# Antibody Fv substitutions against 4a-hydroxytetrahydrobiopterin dehydratase

Target, 4a-hydroxytetrahydrobiopterin dehydratase from Polynucleobacter: MRPLSKSNPPNSLNDFIADLPDWQVSADSKVLSREFIFPDFKSAFQFMSLCANLAEELNHHPDWSNSWNRVAVSLTTHSANALTQLDLTMAKTMDQFSKDVLAG

Starting Fv, numbered sequentially along each chain: VH: QVQLQQSGAELMKPGASVKISCKATGYGKYGHISEWVKQRPGHGLEWIGEINPVIGGINYNEKFKGKATFTADTSSNTAYMQLSSLTSEDSAVYYCARFFLIEDKAVFYWGQGTSVTVSS VL: DIKMTQSPSSMYASLGERVTITCKASQDVDDEVSWFQQKPGKSPKTLIYRASNLDDGVPSRFSGSGSGQDYSLTISSLEYEDMGIYYCLQYDDTPYTFGSGTKLEIK

Predicted structure:
């Protein structure tokens, strides 16, 4: 089983991890995680609302929690028991949503 | 409903370049990869390559490296393929397709095709 | 490159017949196989994704099966509108590769 095999056109996880510098990869290479920090709860919730729409579009949902201004995110594709392009697409888009929320 | 609209037919001279566009409507911006396919009579379907504009992933079939170049504009939901240094072997129908990245449902939807004819 | 060996290359069948088209991959493709129908002058239309899943709006007489290297498309009862060329595609690893096609004609 390829770690990024299902529905994933890229052949190397390492190439995409370099493009996700704020994300950490688990020891077994199956989970991407990041904590997002915002100025206040309203900003954190706005970020989560954008991510909820993304999750519904991909039918792919994060394992995440929110405490005040912090959102802790873990991404994996449970059906593949691995990271897939769904996780990479979600991670990259969440980074952009965070940037958009902090800019505005 | 998902619809893919490609640019119109092109009649080209040898040595020229052509750029084909593929605009998608009726779906979101994030869960898709743009695929490009060549069809000639007697040669079946050939995958040219793909671009995921969200993660910046581009994969070319080795046979088309140097021939095809992919770009995309996420704001207009439009993908592009440029074919360079055209020869008669490039005369074909070119399809774009969108590979929908939806967990448990990864499907291809096809554009109407763009005919490229390279005169001899 | 992964080869998709599709058979038969062409066939004639009667209305109401059960039709089976096969593709054999040169290696395990983890069910990442799709089936398409192409009618004359038209673009391909997706029938099956991930080996066995019927795309929305595709008639229930179409089904896909298989695993590993061996995959099949079945039409349980052939209808006149089913004439065309059928292709399999593996999308497990790049370059993605198509079968050579099966031309289905009705007697």
């Amino acid at each position: 089983m390829r770690p990024l095999s299902k529905s994933n056109p890229p052949n190397s996880l390492n190439d995409f991890i370099a493009d996700l510098p704020d994300w950490q990869v688990s020891a077994d290479s199956k989970v991407l995680s990041r904590e997002f920090i915002f100025p206040d709860f309203k900003s954190a919730f706005q970020f989560m609302s954008l991510c909820a729409n993304l999750a519904e579009e991909l039918n792919h949902h994060p394992d995440w929690s929110n405490s005040w201004n912090r959102v802790a995110v873990s991404l994996t594709t449970h059906s593949a028991n691995a990271l897939t392009q769904l996780d990479l697409t979600m991670a990259k888009t969440m980074d952009q949503f965070s940037k958009d929320v902090l800019a505005g | 409903q998902v619809q893919l609209q490609q640019s119109g037919a092109e009649l080209m001279k040898p040595g020229a370049s052509v750029k084909i566009s593929c605009k998608a409507t009726g779906y979101g911006k994030y869960g898709h990869i743009s695929e490009w396919v060549k069809q000639r009579p007697g040669h079946g379907l050939e995958w040219i390559g793909e671009i995921n504009p969200v993660i910046g992933g581009i994969n070319y079939n080795e046979k088309f490296k140097g021939k095809a170049t992919f770009t995309a504009d996420t704001s207009s939901n439009t993908a592009y393929m440029q074919l360079s240094s055209l020869t008669s072997e490039d005369s074909a129908v070119y399809y774009c397709a969108r590979f929908f990245l939806i967990e448990d449902k990864a499907v291809f939807y096809w554009g109407q095709g763009t005919s490229v004819t390279v005169s001899s | 490159d992964i080869k998709m060996t599709q058979s038969p290359s062409s066939m004639y069948a009667s209305l109401g017949e059960r039709v089976t088209i096969t593709c054999k991959a040169s290696q395990d493709v983890d069910d990442e196989v799709s089936w398409f129908q192409q009618k004359p002058g038209k673009s391909p239309k997706t029938l099956i994704y991930r080996a066995s899943n019927l795309d929305d709006g595709v008639p229930s007489r179409f089904s896909g099966s298989g695993s590993g290297q061996d995959y099949s498309l079945t039409i349980s009862s052939l209808e006149y509108e089913d004439m065309g060329i059928y292709y399999c595609l593996q999308y497990d690893d790049t370059p993605y590769t198509f079968g050579s096609g099966t031309k289905l004609e009705i007697k």

All structures and binding outcomes here were computed, not measured.

## Design 1: VH p.Val54Tyr and VL p.Asp93Val

VH Val54 in CDR-H2 rested against target Thr89 and Lys92, and VL Asp93 in CDR-L3 formed a salt bridge with target Arg2. Substituting both was predicted to be damaging, so the starting Fv remained the parent sequence. No reliable binding mode emerged. Valine could not supply the salt bridge, and tyrosine may have crowded the target helix.

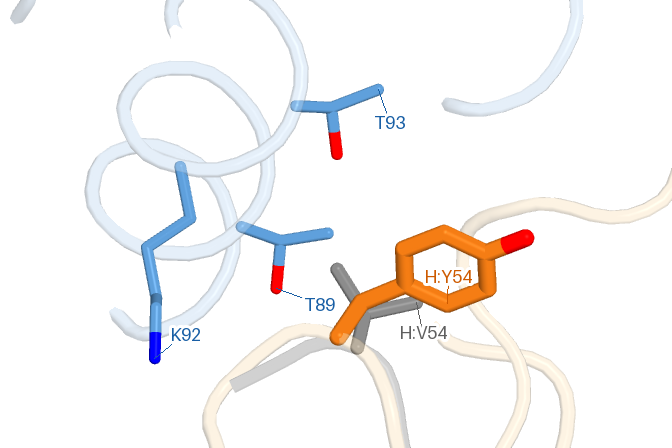
VH p.Val54Tyr near target Thr89, Lys92 and Thr93, with the old side chain gray, the new one orange and target residues blue. Dashes in these pictures mark polar contacts in a single prediction; only those that persist from model to model count as bonds in the text.

## Design 2: VH p.Asn59Gln and p.Leu101Lys

VH Asn59 in CDR-H2 grazed target Pro9 and Pro10, while VH Leu101 in CDR-H3 lay against target Gln85. This design was inferior to the parent sequence by the score. The Fv docked differently, with Lys101 against target Ile17 and Val25 and no lasting contact for Gln59. A charge at position 101 may have suited the original site poorly.

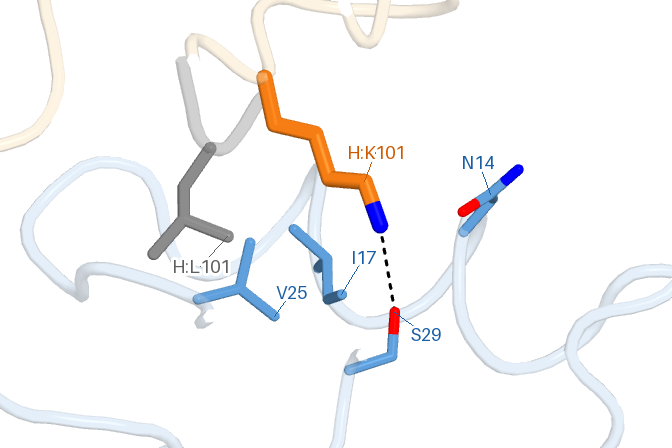
VH p.Leu101Lys near target Asn14, Ile17, Val25 and Ser29, with the old binder superposed on the new pose.

## Design 3: VH p.Leu101Thr and p.Asp104Gln

Both substitutions fell in CDR-H3, where Leu101 met target Gln85 and Asp104 brushed target Ser79. The result was a large predicted loss. The complex could not be modelled with confidence. Threonine's shorter reach may have cost packing, although removing the neighboring charge could also have mattered.

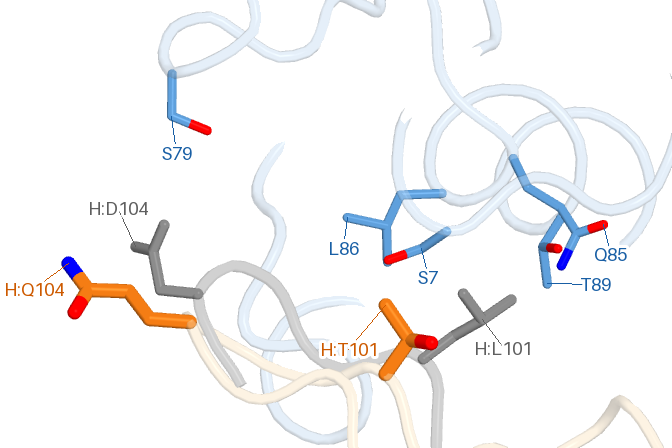
VH p.Leu101Thr and p.Asp104Gln, overlaid on the earlier pose near target Ser79, Gln85 and Leu86.

## Design 4: VH p.Tyr30Thr and p.Ile102Asn

VH Tyr30 in CDR-H1 nestled against target Leu54, Glu57, Thr93 and Phe97, with a backbone hydrogen bond to Glu57. VH Ile102 in CDR-H3 only skimmed target Glu57, Leu58, Asn59 and Leu86. The pair was predicted to destabilize the complex severely. Placement was uncertain, plausibly because threonine could not cover the largely hydrophobic patch that the ring had occupied.

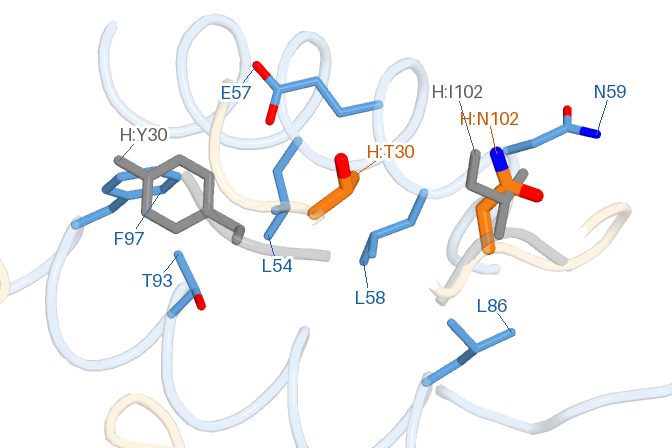
VH p.Tyr30Thr and p.Ile102Asn with target Leu54, Glu57, Leu58, Leu86 and Phe97.

## Design 5: VH p.Tyr30Gly and p.Ile102Val

Here the ring beside target Leu54 and Phe97 was removed entirely, and Ile102, loosely touching target Leu58, was shortened by one carbon. The combination was predicted to be very harmful. No dependable pose was found. Since isoleucine to valine was conservative, the missing tyrosine was the likelier cause.

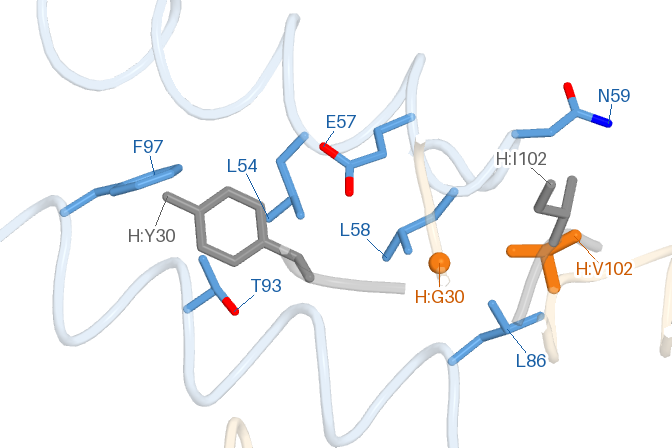
VH p.Tyr30Gly and p.Ile102Val, overlaid on the earlier pose near target Leu54, Glu57, Leu58 and Phe97.

## Design 6: VH p.Tyr30Leu and VL p.Tyr96Phe

Leucine offered an aliphatic replacement for VH Tyr30 at the target's Leu54 and Phe97 patch. VL Tyr96 in CDR-L3 had no persistent target contact. By the score, this design was far inferior. Its docking was unresolved, suggesting that hydrophobicity alone could not replace tyrosine's size and flat shape.

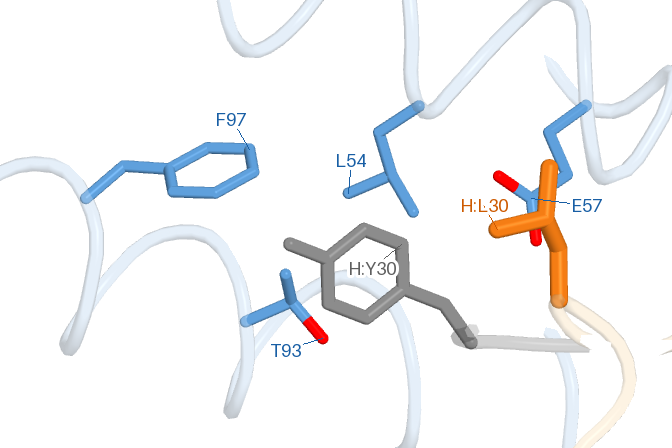
VH p.Tyr30Leu, overlaid on the earlier pose beside target Leu54, Glu57, Thr93 and Phe97.

## Design 7: VL p.Thr94Asp and p.Tyr96Phe

Neither of these CDR-L3 residues consistently touched the target. The substitutions were predicted to be harmless but brought no clear gain, and the parent sequence was retained. Asp94 formed a salt bridge with target Arg2, Phe96 leaned on the same arginine, and VH Ile55 reached target Thr89. An exposed salt bridge may barely repay the water it displaces. This neutral outcome also pointed to VH p.Tyr30Leu as the problem in design 6.

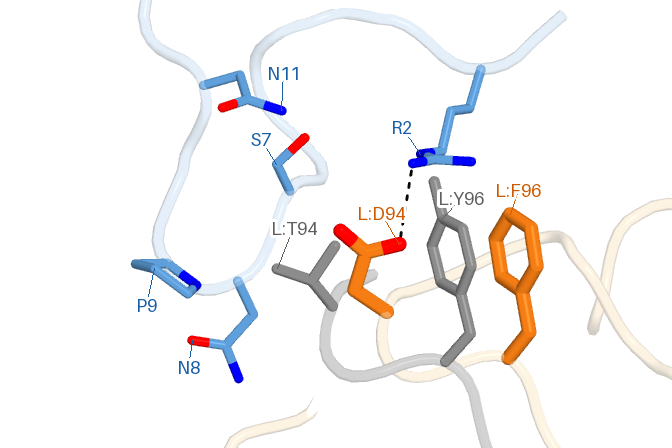
VL p.Thr94Asp and p.Tyr96Phe near target Arg2, Ser7, Asn8, Pro9 and Asn11.

## Design 8: VH p.Ile55Leu and p.Leu101Phe

VH Ile55 in CDR-H2 fitted against target Phe16, Gln85 and Leu88, and VH Leu101 also met Gln85. A large predicted loss followed. There was no trustworthy structure to explain it. Both positions stayed hydrophobic, so shape may have mattered, either isoleucine's branching or the fit of the new ring.

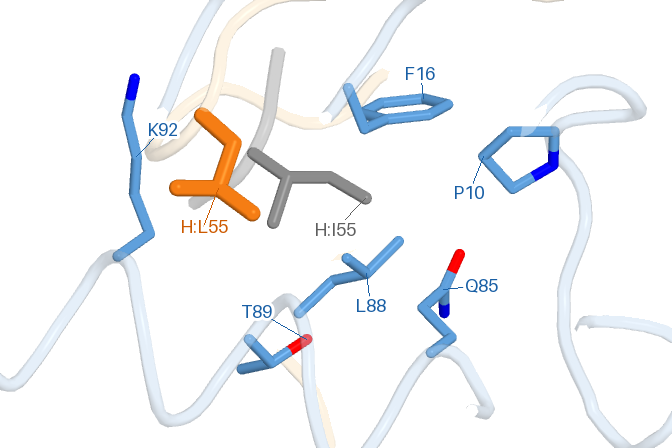
VH p.Ile55Leu, overlaid on the earlier pose near target Phe16, Gln85, Leu88 and Thr89.

## Design 9: VH p.Gly28Lys and p.Ala106Val

VH Gly28 in CDR-H1 made glancing contact with target Glu57, whereas VH Ala106 in CDR-H3 had no stable target partner. Together the substitutions were predicted to be highly damaging. The Fv had no well-defined position on the target. Either substitution might have altered its loop's shape, but contacts offered no explanation.

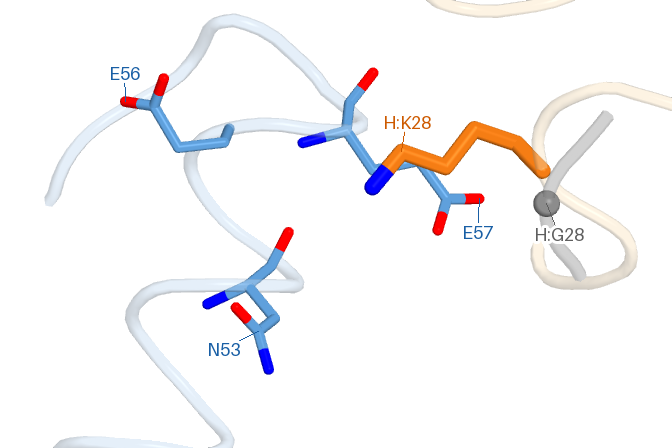
VH p.Gly28Lys, overlaid on the earlier pose near target Asn53, Glu56 and Glu57.

## Design 10: VH p.Asn59Ile and p.Ile102Thr

VH Asn59 lay at the edge of target Pro9 and Pro10, and VH Ile102 made only light contacts, including target Leu58 and Leu86. This pair was predicted to be advantageous and became the parent sequence.

Ile59 settled against target Asn11 and Thr102 against target Leu58. VH Glu103 and Asp104 gained packing with target Asn59, while VH Val54 lost target Lys92 and Glu103 lost target Leu86. Threonine's smaller, still branched side chain may have seated CDR-H3 more closely, though its effect could not be separated from that of Ile59.

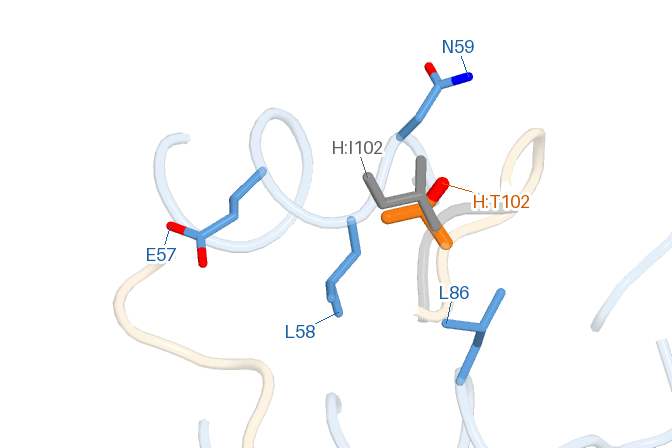
VH p.Ile102Thr among target Glu57, Leu58, Asn59 and Leu86.

## Design 11: VH p.Lys29Gly and p.Ile33Tyr

In CDR-H1, Lys29 hydrogen-bonded through its backbone to target Glu57, and Ile33 grazed target Gln85. The design proved inferior to the new parent sequence by the score.

Gly29 scarcely reached Glu57, and Tyr33 only brushed target Arg2 and Gln85. New hydrogen bonds joined VH Gly28 and His32 to Glu57, and VH Leu101 to Gln85. However, VH Asn52 and Ile55 lost their Gln85 contacts, and VH Ile59 left target Asn11. Rearranging CDR-H1 apparently came at the expense of CDR-H2.

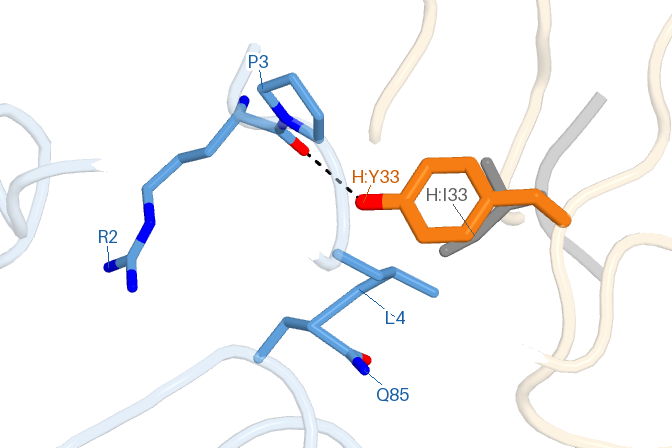
VH p.Ile33Tyr near target Arg2, Pro3, Leu4 and Gln85.

## Design 12: VH p.Gly28Leu and VL p.Asp92Leu

VH Gly28 sat at the fringe of target Glu57, and the backbone of VL Asp92 in CDR-L3 hydrogen-bonded to target Arg2. Introducing two leucines was predicted to destabilize the complex. Both contacts persisted essentially unchanged, so they did not explain the loss. Possibly the leucines added exposed hydrophobic surface beside charged residues while removing a favorable negative charge near Arg2.

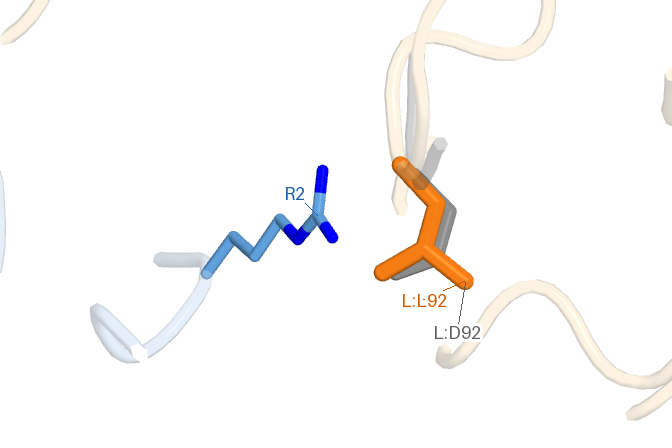
VL p.Asp92Leu beside target Arg2.

## Design 13: VH p.Gly28Lys and p.Gly31Phe

Both CDR-H1 glycines had only marginal contact with target Glu57. Replacing them gave a predicted gain, and this design became the parent sequence.

Lys28 lay against Glu57, a suitable neighbor for a positive charge. Phe31 made a backbone hydrogen bond to Glu57 and covered target Leu58. VH Thr102 gained target Leu86, while VH Glu103 gained target Thr77 but lost its backbone bond to Leu58 and its packing with target Asn59. Replacing glycines may also have steadied the loop. Lys28 was evidently acceptable here, so design 9 may have suffered from p.Ala106Val or from its different background.

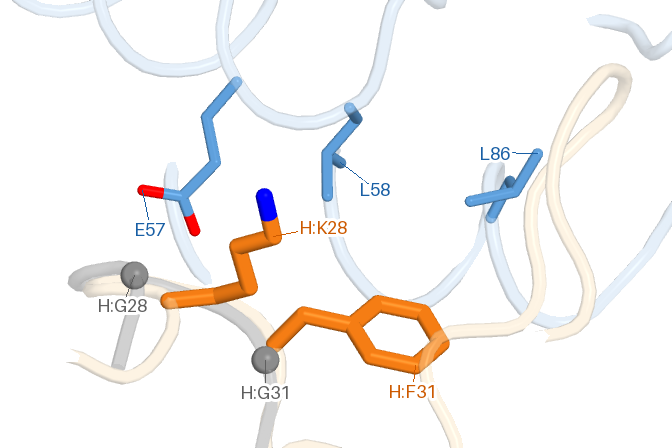
VH p.Gly28Lys and p.Gly31Phe with target Glu57, Leu58 and Leu86.

## Design 14: VH p.Tyr30Arg and p.Val54Trp

VH Tyr30 still contacted target Leu54, Glu57 and Phe97, and VH Val54 touched target Thr89. These substitutions were predicted to be strongly harmful, leaving the parent sequence unchanged.

Arg30 formed a salt bridge with Glu57, and Trp54 spread over target Thr89, Lys92 and Thr93, hydrogen-bonding to the latter two. VH Glu103 recovered its earlier contacts, and VL Thr94 bonded to target Asn8. Yet position 30 no longer covered the hydrophobic patch, and VH Lys28, Lys29 and Phe31 all lost Glu57 contacts. The additions apparently could not compensate for dislodging CDR-H1.

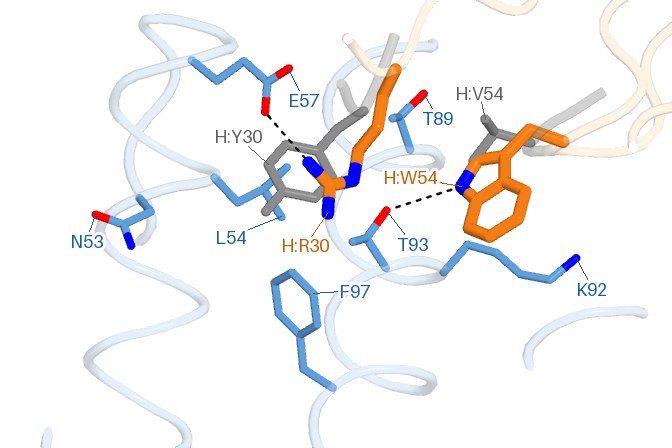
VH p.Tyr30Arg and p.Val54Trp with target Leu54, Glu57, Thr89, Lys92, Thr93 and Phe97.

## Design 15: VH p.Phe31Gln and p.Leu101Tyr

VH Phe31 covered target Leu58 and bonded through its backbone to target Glu57, while VH Leu101 now rested on target Met1. This design was superior by the score and replaced the parent sequence.

Gln31 made only faint contacts. Tyr101 lay along target Met1 and Arg2, hydrogen-bonded to the Arg2 backbone, and bonded through its own backbone to target Gln85. VH Phe100 gained Glu57, VH Glu103 gained Met1, and VL Tyr91 bonded to Arg2, although VH Asn52 and VL Glu32 each lost a hydrogen bond. Tyrosine's combination of ring and hydroxyl plausibly suited the target's N-terminus better than the phenylalanine of design 8, but both designs carried other substitutions.

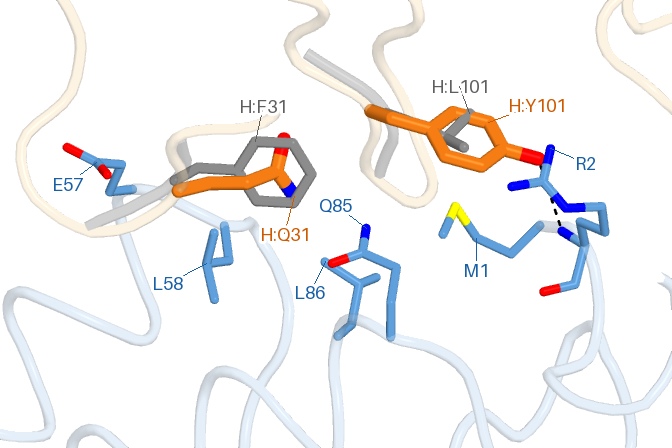
VH p.Leu101Tyr and p.Phe31Gln with target Met1, Arg2, Glu57, Leu58, Gln85 and Leu86.

## The resulting Fv and the target's preferences

Design 15 was the best overall, far superior to the start by the score, with a confidently predicted interface. It carried VH p.Gly28Lys, p.Gly31Gln, p.Asn59Ile, p.Leu101Tyr and p.Ile102Thr, with VL unchanged.

Final sequence: VH: QVQLQQSGAELMKPGASVKISCKATGYKKYQHISEWVKQRPGHGLEWIGEINPVIGGIIYNEKFKGKATFTADTSSNTAYMQLSSLTSEDSAVYYCARFFYTEDKAVFYWGQGTSVTVSS VL: DIKMTQSPSSMYASLGERVTITCKASQDVDDEVSWFQQKPGKSPKTLIYRASNLDDGVPSRFSGSGSGQDYSLTISSLEYEDMGIYYCLQYDDTPYTFGSGTKLEIK

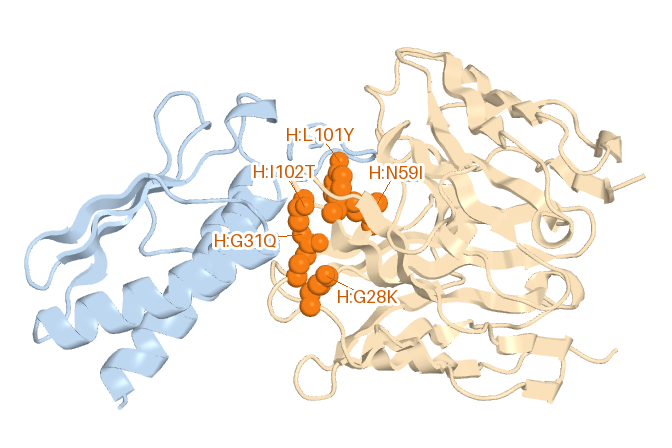
The final complex, with the target pale blue, the binder pale orange and side chains differing from the start as orange spheres.

The predictions favored tyrosine at VH 30 against target Leu54 and Phe97, with Lys28 and the CDR-H1 backbone engaging target Glu57. In CDR-H2, they favored compact, branched hydrophobes: Val54 on target Thr89, and Ile55 on target Phe16, Leu88 and Thr89. In CDR-H3, the preferred combination placed Tyr101 along the target's N-terminus, a small Thr102 against target Leu58 and Leu86, and polar Glu103 and Asp104 at target His60, Ser79 and Asn59. VL contributed Tyr91 and Tyr96 at target Arg2, and acidic Asp92 and Asp93 beside target Lys6.

The predictions disfavored designs that replaced VH Tyr30, put large aromatics at VH 54, placed lysine or threonine at VH 101, or exchanged the VL aspartates for hydrophobes. Because substitutions came in pairs, these individual preferences remained inferences, with the best support for keeping Tyr30 on its hydrophobic patch.